User: The target is the putative Se/S carrier protein-like domain-containing protein from Halanaerobiales.

Target sequence: MFEEEYKLIVFDSTHHSLTAEDILKDAGYKIMMVPVLPEISADCGIAIKLEKQVKTTKLLGKLNKKGIELAGLYQVLVEKKEKKIKRLD

Starting antibody Fv, numbered sequentially along each chain: VH: QVQLVQSGAEVKKPGASVKVSCKASGYNFLIYFIHWVRQAPGQGLEWMGRIYPYGSDTKYAPRLQDRVTMTRDTSTSTVYMELSSLRSEDTAVYYCARLRWGHREDYWGQGTTVTVSS VL: DVVMTQSPLSLPVTLGQPASISCKSSQSLDDRNGNTVLHWFQQRPGQSPRRLIYKISNRASGVPDRFSGSGSGTDFTLKISRVEAEDVGVYYCMQSDLLTYTFGQGTRLEIK

Predicted starting complex, target first:
Amino acid sequence: MFEEEYKLIVFDSTHHSLTAEDILKDAGYKIMMVPVLPEISADCGIAIKLEKQVKTTKLLGKLNKKGIELAGLYQVLVEKKEKKIKRLD
Amino acid sequence: QVQLVQSGAEVKKPGASVKVSCKASGYNFLIYFIHWVRQAPGQGLEWMGRIYPYGSDTKYAPRLQDRVTMTRDTSTSTVYMELSSLRSEDTAVYYCARLRWGHREDYWGQGTTVTVSS
Amino acid sequence: DVVMTQSPLSLPVTLGQPASISCKSSQSLDDRNGNTVLHWFQQRPGQSPRRLIYKISNRASGVPDRFSGSGSGTDFTLKISRVEAEDVGVYYCMQSDLLTYTFGQGTRLEIK
């Protein structure tokens, strides 16, 4: 029983994150650009937040056709101000 | 643990074809490229191409594009590289690898020796 | 097509001494909107290659800090501050872009 659940795509550079944003918005995906969680990386960066029900395999296929590779794919579960992060890739 | 395990050594005659397999485990097979890299005896590494297993999107090195075909079987998490019209120059160790554009880790298969003898 | 050219092709080094390997690209890697970067790989005798340095200057997992990478544009360098016996092998630079990868021809490091 979680207050919030979402998916997070992390990239190896800010440029790749921004290019991914353009590709996914053009393809009609509902996405949000958010900071990379400190629990995932101590370095600041930009990640893409997706709703939990979004099928990521097809979405990542669109990015890979343009040569954009993910650095990581995560499930984030939020309960009582705590985050549980699970790697999905 | 991410693992890439390749099929065994092959001996072929000129003009034949060879199909090398690379079985992946320990990660989501569909969402990472698998690359093929070969190395002739005493020579350097040559990138042959890549496949994205979801949808079988491929890109081949221009020198080999007429003779190489990469395929996959999602049910067994296996990638195949087929090289046709073999020549003695194709004698090499063939590697599959999960290479990423800019990540600290990559994973290589153990290599498959293909010998083309006339 | 980007061509990667390494020098020297053969590098005999005394144990404990520094080593330096150059890699030059035929086109500037800076001009590719950050989509083209340079990496270094090591291949010890009888083994599969492994990533040594990624994105010019970052050490891959398990790589000792005596290895460092630098460069920009068309000129890139791999340095080993103090060569050890386990460093024997062939070193490759590789450029990666969104579509293709290209290796340099390799530099064989040997203990003299």
């Amino acid at each position: 029983m979680f207050e919030e659940e979402y998916k997070l795509i992390v990239f190896d550079s800010t440029h790749h994150s921004l290019t991914a944003e353009d590709i996914l918005k053009d393809a009609g995906y509902k996405i949000m650009m958010v900071p990379v969680l400190p629990e995932i990386s101590a370095d600041c960066g930009i990640a893409i937040k997706l709703e939990k029900q979004v099928k990521t395999t097809k979405l990542l296929g669109k990015l890979n056709k343009k040569g954009i590779e993910l650095a990581g794919l995560y499930q984030v579960l939020v309960e009582k101000k705590e985050k549980k992060i699970k790697r999905l890739d | 643990q991410v693992q890439l395990v390749q099929s065994g050594a092959e001996v072929k005659k000129p003009g034949a074809s060879v199909k090398v397999s690379c079985k992946a485990s320990g990660y989501n097979f569909l969402i990472y490229f698998i690359h093929w890299v070969r190395q002739a005896p005493g020579q350097g590494l040559e990138w042959m191409g890549r496949i994205y297993p979801y949808g079988s999107d491929t890109k081949y090195a221009p020198r080999l594009q007429d003779r190489v075909t990469m395929t996959r079987d999602t049910s067994t998490s296996t990638v195949y590289m087929e090289l046709s019209s073999l020549r003695s120059e194709d004698t090499a160790v063939y590697y599959c690898a999960r290479l990423r554009w800019g990540h600290r880790e990559d994973y290589w298969g153990q290599g498959t020796t293909v010998t083309v003898s006339s | 097509d980007v061509v990667m050219t390494q020098s020297p092709l053969s590098l005999p080094v005394t144990l404990g001494q520094p080593a330096s390997i150059s890699c030059k690209s035929s086109q500037s890697l800076d001009d590719r909107n950050g989509n083209t970067v340079l990496h270094w790989f090591q291949q010890r005798p009888g083994q599969s290659p492994r990533r040594l340095i990624y994105k010019i200057s970052n050490r891959a997992s398990g790589v000792p800090d005596r290895f460092s990478g630098s460069g920009s544009g068309t000129d890139f360098t791999l340095k080993i501050s103090r060569v050890e016996a386990e460093d024997v092998g062939v070193y490759y630079c590789m450029q990666s872009d969104l579509l293709t990868y290209t290796f340099g021809q390799g530099t064989r490091l040997e203990i003299k």

Expert: All structures and binding outcomes here come from computed models of the complex, not from measurements.

User: What does VH Arg100Gly do in CDR-H3?

Expert: The arginine hydrogen-bonds to the backbone of target Leu70 and Ala71 and rests on Ala71, close to the like-charged target Arg87. The mutant ranks lower than the starting design and has no reliable modelled pose. Losing those bonds and loosening the loop probably outweighs any relief from charge repulsion.

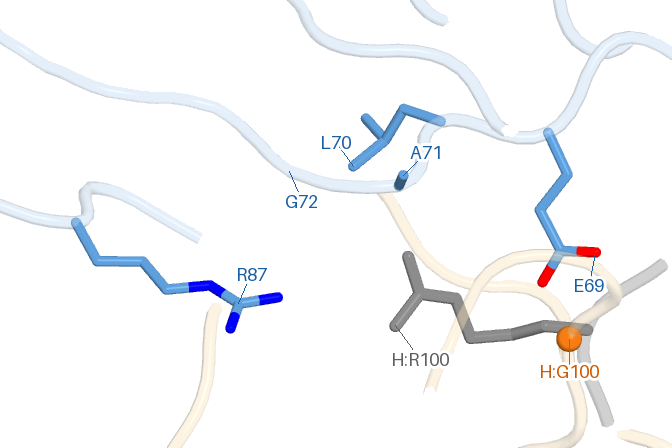
VH Arg100Gly, with the old side chain in gray, the new residue in orange and target residues, including Leu70, Ala71 and Arg87, in blue. Throughout, dashed lines are the polar contacts of just the one model drawn; the discussion ignores those that don't recur across predictions.

User: What about VH Tyr54Asp, in CDR-H2?

Expert: The tyrosine lies against target Thr57 and Lys58, on a helix. This mutant is predicted to bind far better and becomes the best design so far. The aspartate still touches target Thr57, which gains a contact with VH Tyr52 and largely loses one with VH Leu30. VH Asp57 now packs against target Lys65, and VL Leu99 against target Asn64. A small acidic residue may let the binder settle more closely against this lysine-bearing helix.

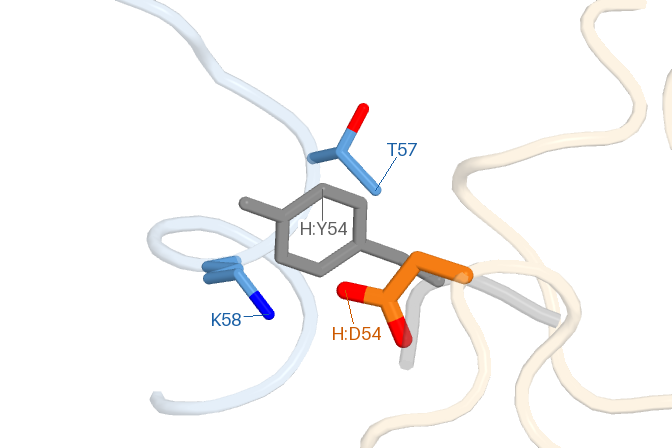
VH Tyr54Asp beside target Thr57 and Lys58, with the old binder laid onto the new pose.

User: With VH Asp54 kept, how does VH Tyr27Gly fare?

Expert: This CDR-H1 tyrosine only grazes target Asp89. The mutant ranks far lower, and its placement on the target is uncertain. So slight a contact does not explain the drop; the ring may instead support the shape of its own loop.

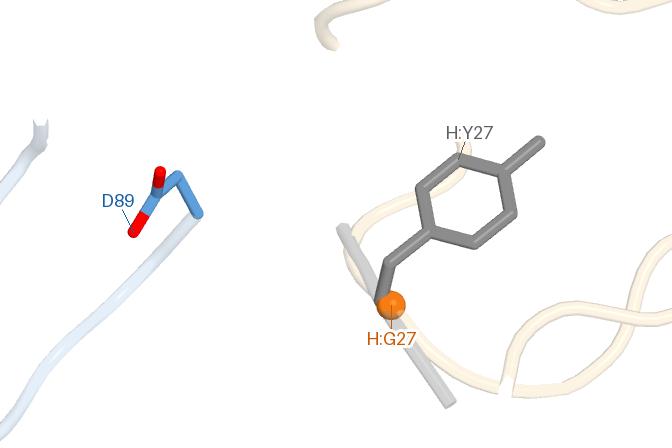
VH Tyr27Gly near target Asp89.

User: And VH Ile31His, in the same loop?

Expert: The isoleucine nestles among target Thr57, Leu60 and Asp89. Histidine makes a far poorer predicted binder, with no dependable pose. A flat, polar ring probably fits badly where a branched hydrocarbon meets the target's leucine.

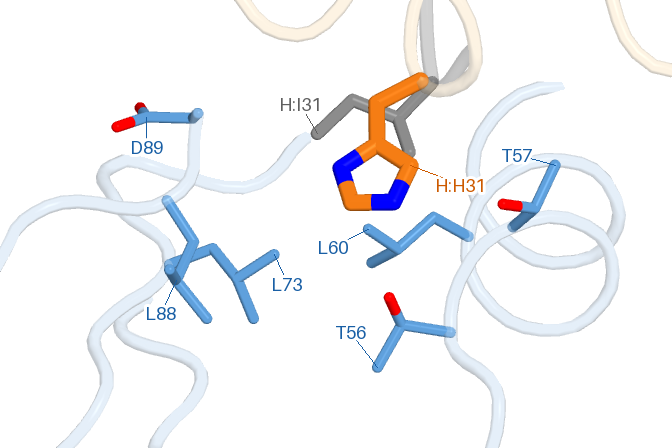
VH Ile31His laid onto the earlier design's pose, near target Thr57, Leu60 and Asp89.

User: What happens with VH Tyr27Asn/Leu30Val?

Expert: Both CDR-H1 residues make only glancing contacts, VH Tyr27 with target Asp89 and VH Leu30 with target Thr57. The mutant is predicted to bind far worse and cannot be placed with confidence. Shrinking both side chains could disturb the loop, but their effects cannot be separated.

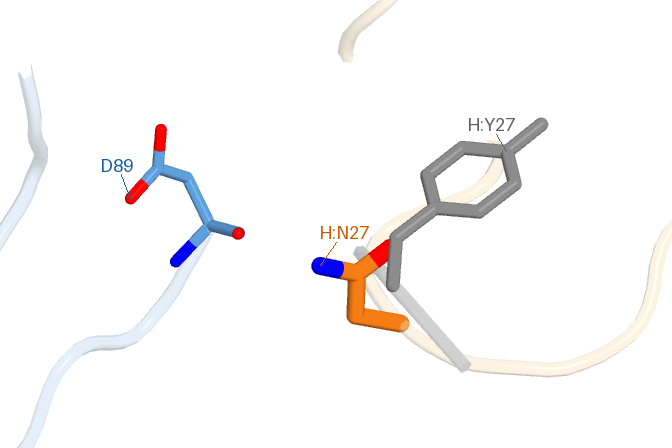
The VH Tyr27Asn replacement beside target Asp89.

User: How about VH Asp57Tyr, in CDR-H2?

Expert: The aspartate sits against target Lys65 and forms a salt bridge with it. With tyrosine, the design ranks far lower. No trustworthy pose emerges, but a neutral ring cannot supply the charge pairing, which is a likely cause.

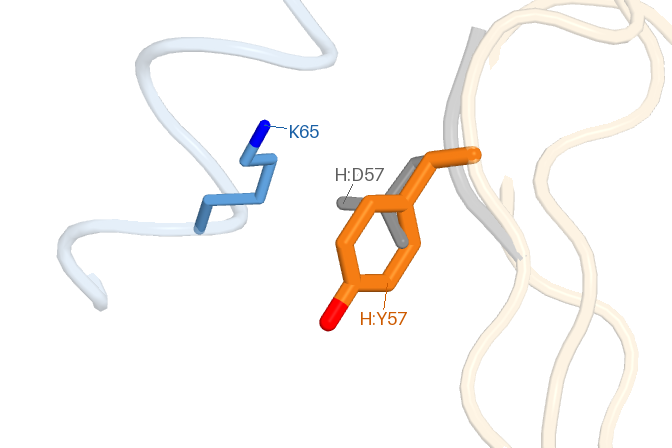
VH Asp57Tyr laid onto the earlier design's pose, beside target Lys65.

User: What does VH Tyr27Gln give?

Expert: The tyrosine, again, just brushes target Asp89. This mutant is a far poorer predicted binder, and its pose is unresolved. Neither glycine nor a long polar side chain stands in for the ring, which fits a structural role within CDR-H1.

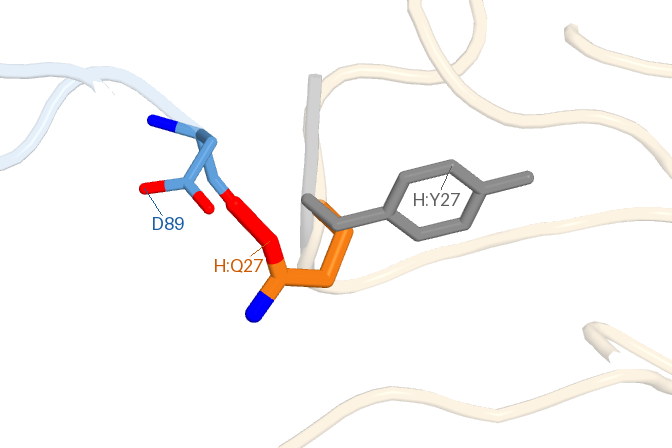
VH Tyr27Gln near target Asp89.

User: And VH Gly55Asp?

Expert: This CDR-H2 glycine has no consistent contact with the target. The mutant ranks higher and is now the best design so far. The new aspartate forms a salt bridge with target Lys65. VH Tyr52 gives up its contacts with target Thr57, gaining a hydrogen bond to target Asn64 and packing against Lys65. VH Leu30 returns to target Thr57, while VH Asn28 loses a hydrogen bond to the backbone of target Leu88. A second acid beside the lysine plausibly drives the gain.

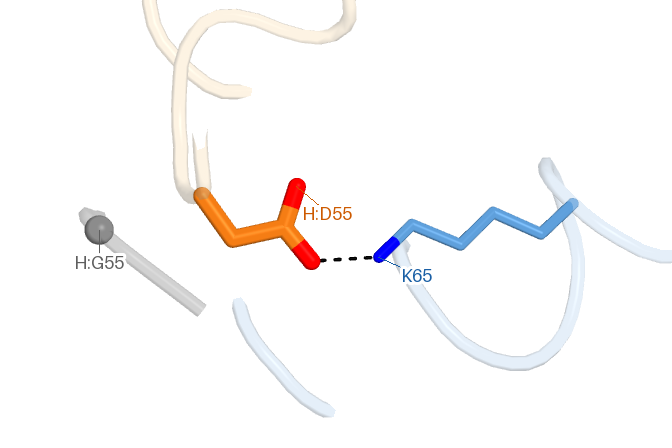
VH Gly55Asp beside target Lys65.

User: Carrying VH Asp54 and Asp55 forward, what does VH Phe33Gln do?

Expert: The CDR-H1 phenylalanine leans on target Asn64. Glutamine here is predicted to bind far worse, leaving no convincing pose. Although it could hydrogen-bond to an asparagine, it probably cannot replace the ring's broad, rigid packing surface.

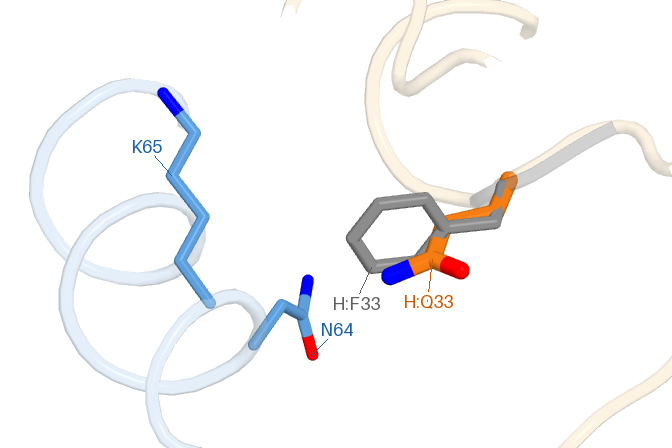
VH Phe33Gln laid onto the earlier design's pose, near target Asn64 and Lys65.

User: What about VH Asp55Asn/Asp57Asn?

Expert: Both aspartates form salt bridges with target Lys65, and VH Asp57 also packs against it. The double mutant ranks far lower, with an uncertain binding position. Asparagine keeps roughly the size of aspartate but lacks its charge, suggesting that this pair's negative charge matters. How much each replacement costs is unknown.

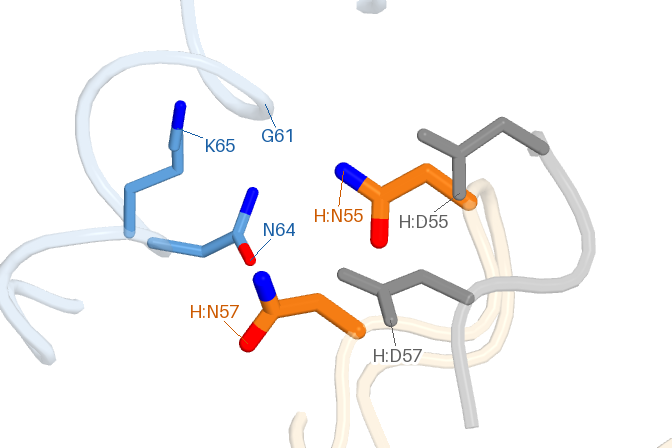
VH Asp55Asn/Asp57Asn with target Gly61, Asn64 and Lys65.

User: How does VH Asp57Tyr fare now that VH Asp55 is present?

Expert: VH Asp57 touches target Lys65 and is one of two acids paired with it. The mutant is again a far poorer predicted binder. Tyrosine reaches the lysine but makes no salt bridge, and packing is lost between VH Tyr52 and target Lys65 and between VH Asp54 and target Lys58. The neighbouring acid apparently cannot compensate.

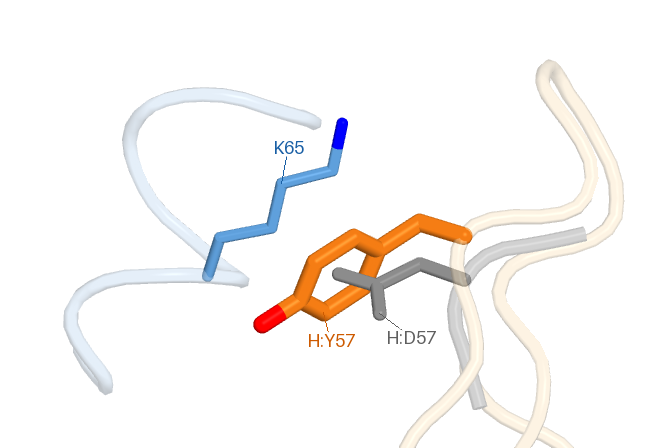
VH Asp57Tyr beside target Lys65.

User: And VH Asp57His?

Expert: This replaces the same aspartate, with its packing and salt bridge to target Lys65. The design ranks far lower. Histidine keeps contact with the lysine but forms no bridge, and VH Tyr52 stops packing against that lysine. As with tyrosine, contact without negative charge seems insufficient.

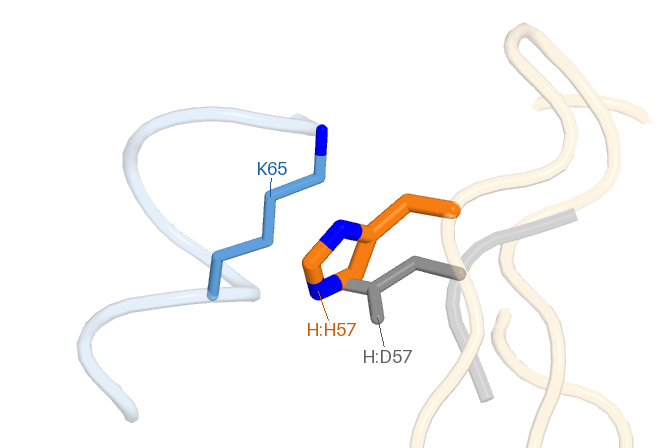
VH Asp57His beside target Lys65.

User: What is the effect of VH Tyr52Trp/Arg98His?

Expert: VH Tyr52, in CDR-H2, lies against target Gly61 and Lys65 and hydrogen-bonds to target Asn64 and the Gly61 backbone. VH Arg98, in CDR-H3, makes no lasting target contact. The mutant is predicted to bind worse. Tryptophan touches the same three residues without the hydrogen bonds, and histidine has no steady partner on the target.

The pose shifts: VH Ile31 reaches target Gly61 and VL Leu99 reaches target Gly67, while VH Asn28 leaves target Asp89 and VH Leu30 leaves target Thr57. The larger ring may displace the binder, though the histidine could also act indirectly.

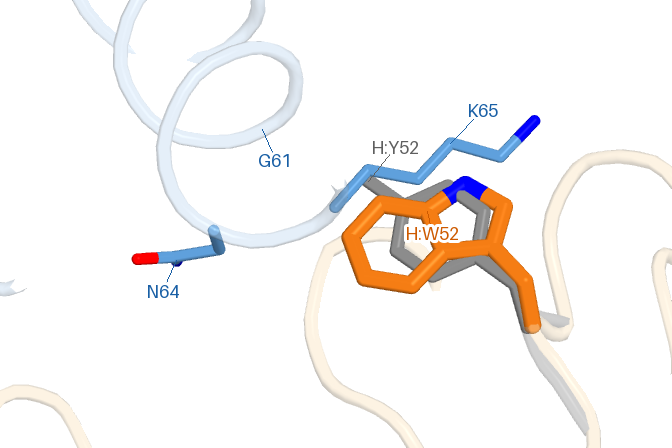
VH Tyr52Trp near target Gly61, Asn64 and Lys65, with the old binder laid onto the new pose.

User: How does VH Ile31Gln compare?

Expert: The isoleucine contacts target Thr57, Leu60 and Asp89, and its backbone hydrogen-bonds to target Asn64. Glutamine ranks far lower and yields no reliable pose. Together with the histidine mutant at this position, that suggests a need for a nonpolar side chain.

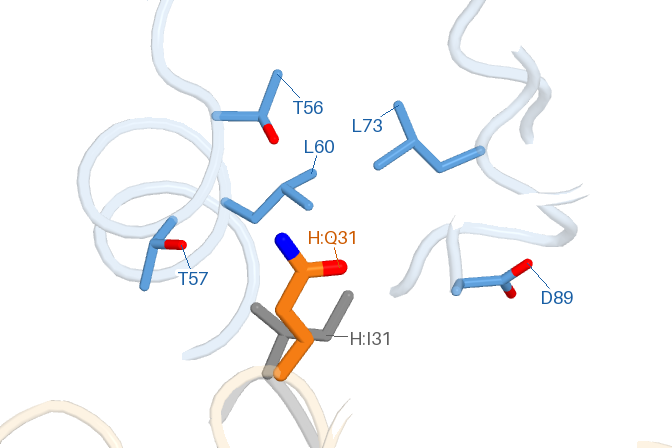
VH Ile31Gln laid onto the earlier design's pose, near target Thr57, Leu60 and Asp89.

User: What about VH Asp57Glu/Trp101Asn?

Expert: VH Asp57 pairs with target Lys65. VH Trp101, in CDR-H3, rests on target His16 and Glu69 and hydrogen-bonds to Glu69 through its own backbone. The mutant is a better predicted binder and becomes the best design so far.

Glutamate preserves the packing and salt bridge, while asparagine keeps the backbone bond without the ring's contacts. VH Tyr52 loses its hydrogen bond to target Gly61. The contacts do not explain the gain. A longer acid might reach the lysine more comfortably, but neither replacement can be credited alone.

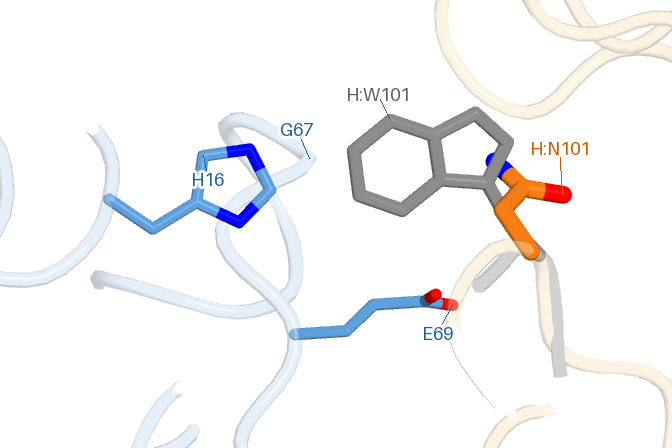
The VH Trp101Asn replacement with target His16, Gly67 and Glu69.

User: With both of those kept, what does VH Phe33Leu do?

Expert: The ring now packs against target Asn64 and Lys65. The leucine mutant is predicted to bind far worse. Leucine makes no steady target contact, and VH Tyr52 loses its bond to target Asn64 and its packing with Lys65. New hydrogen bonds, from VH Asn28 to target Leu88 and from VH Tyr52 and Asp54 to target Thr57, do not compensate. Since glutamine also ranks far lower, aromatic shape probably matters beyond simply being nonpolar.

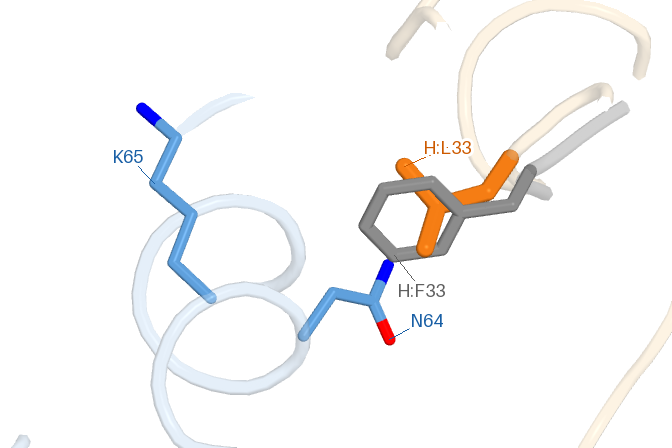
VH Phe33Leu near target Asn64 and Lys65.

User: And VH Tyr32Arg/VL Arg32Tyr?

Expert: VH Tyr32, in CDR-H1, touches and hydrogen-bonds to target Asp89, while VL Arg32, in CDR-L1, skims target His15. The mutant ranks far lower. The new arginine forms a salt bridge with target Asp89, contacts target Leu70 and bonds to its backbone. The new tyrosine makes a backbone hydrogen bond to target His15, and VH Tyr52 regains its bond to target Gly61. However, the arginine sits near target Arg87. That repulsion or the lost VH ring may outweigh the gains, and the VL replacement may contribute too.

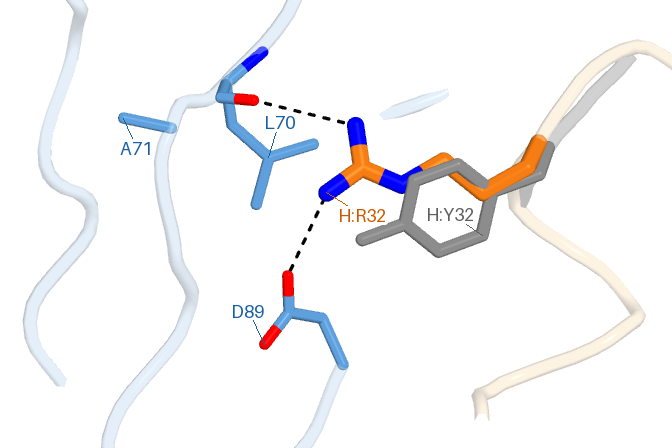
VH Tyr32Arg with target Leu70, Ala71 and Asp89.

User: What does VH His103Arg change?

Expert: This CDR-H3 histidine lightly touches target Leu70 and Ala71. The mutant ranks about the same, so the replacement is not kept. Arginine forms a salt bridge with target Asp43, and VH Arg100 gains one with target Glu69, but VH Arg104 comes close to target Arg87. Attraction and repulsion may roughly cancel.

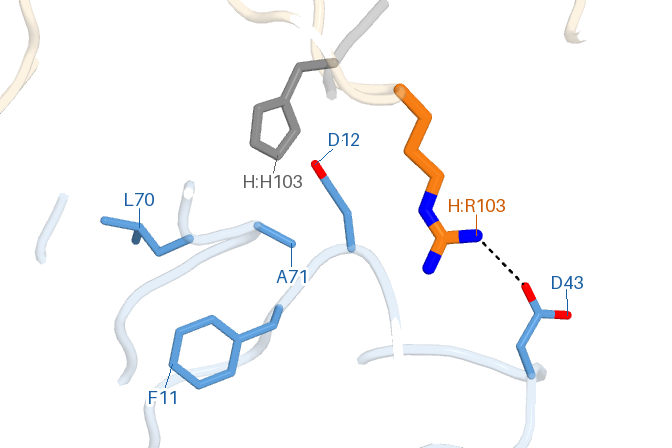
VH His103Arg with target Phe11, Asp12, Asp43, Leu70 and Ala71.

User: Which design ranks highest overall?

Expert: The one carrying VH Tyr54Asp/Gly55Asp/Asp57Glu/Trp101Asn. It is predicted to bind far better than the start, with a confidently modelled interface.

Its sequence: VH: QVQLVQSGAEVKKPGASVKVSCKASGYNFLIYFIHWVRQAPGQGLEWMGRIYPDDSETKYAPRLQDRVTMTRDTSTSTVYMELSSLRSEDTAVYYCARLRNGHREDYWGQGTTVTVSS VL: DVVMTQSPLSLPVTLGQPASISCKSSQSLDDRNGNTVLHWFQQRPGQSPRRLIYKISNRASGVPDRFSGSGSGTDFTLKISRVEAEDVGVYYCMQSDLLTYTFGQGTRLEIK

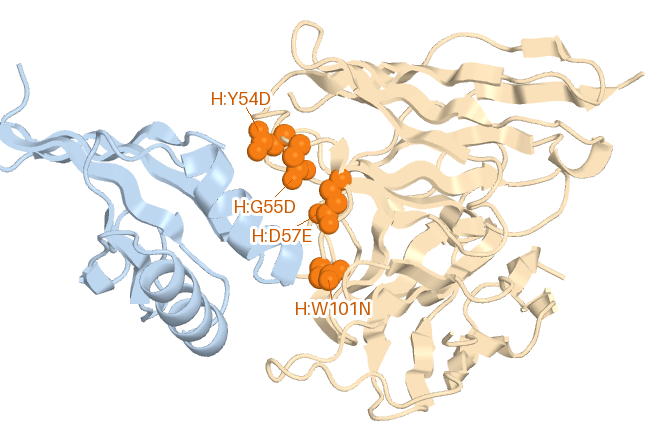
The final complex, with the target in pale blue, the binder in pale orange and the side chains that differ from the start as orange spheres.

User: What does this target want from a binder?

Expert: The predictions favor an acidic CDR-H2 facing the lysines of the target's helix. In the final design, VH Asp54 forms a salt bridge with target Lys58, and VH Asp55 and Glu57 both pair with target Lys65. Along that helix they also favor nonpolar VH Ile31 against target Thr57 and Leu60, and aromatic VH Phe33 against target Asn64 and Lys65.

VH Tyr52 hydrogen-bonds to target Asn64, and VH Asn28 and Tyr32 hold target Asp89, though no single replacement isolates their roles. In CDR-H3, VH Arg100 bonds to the backbone of target Leu70, while VH position 101 uses its own backbone to reach target Glu69 and appears not to need a large ring.

The predictions argue against neutralizing the acids around target Lys65, putting polar residues at VH position 31, trimming VH Arg100 to glycine, or removing the rings of VH Phe33 and Tyr27, even though the latter hardly meets the target. Extra positive charge near target Arg87 may also cost what new salt bridges gain.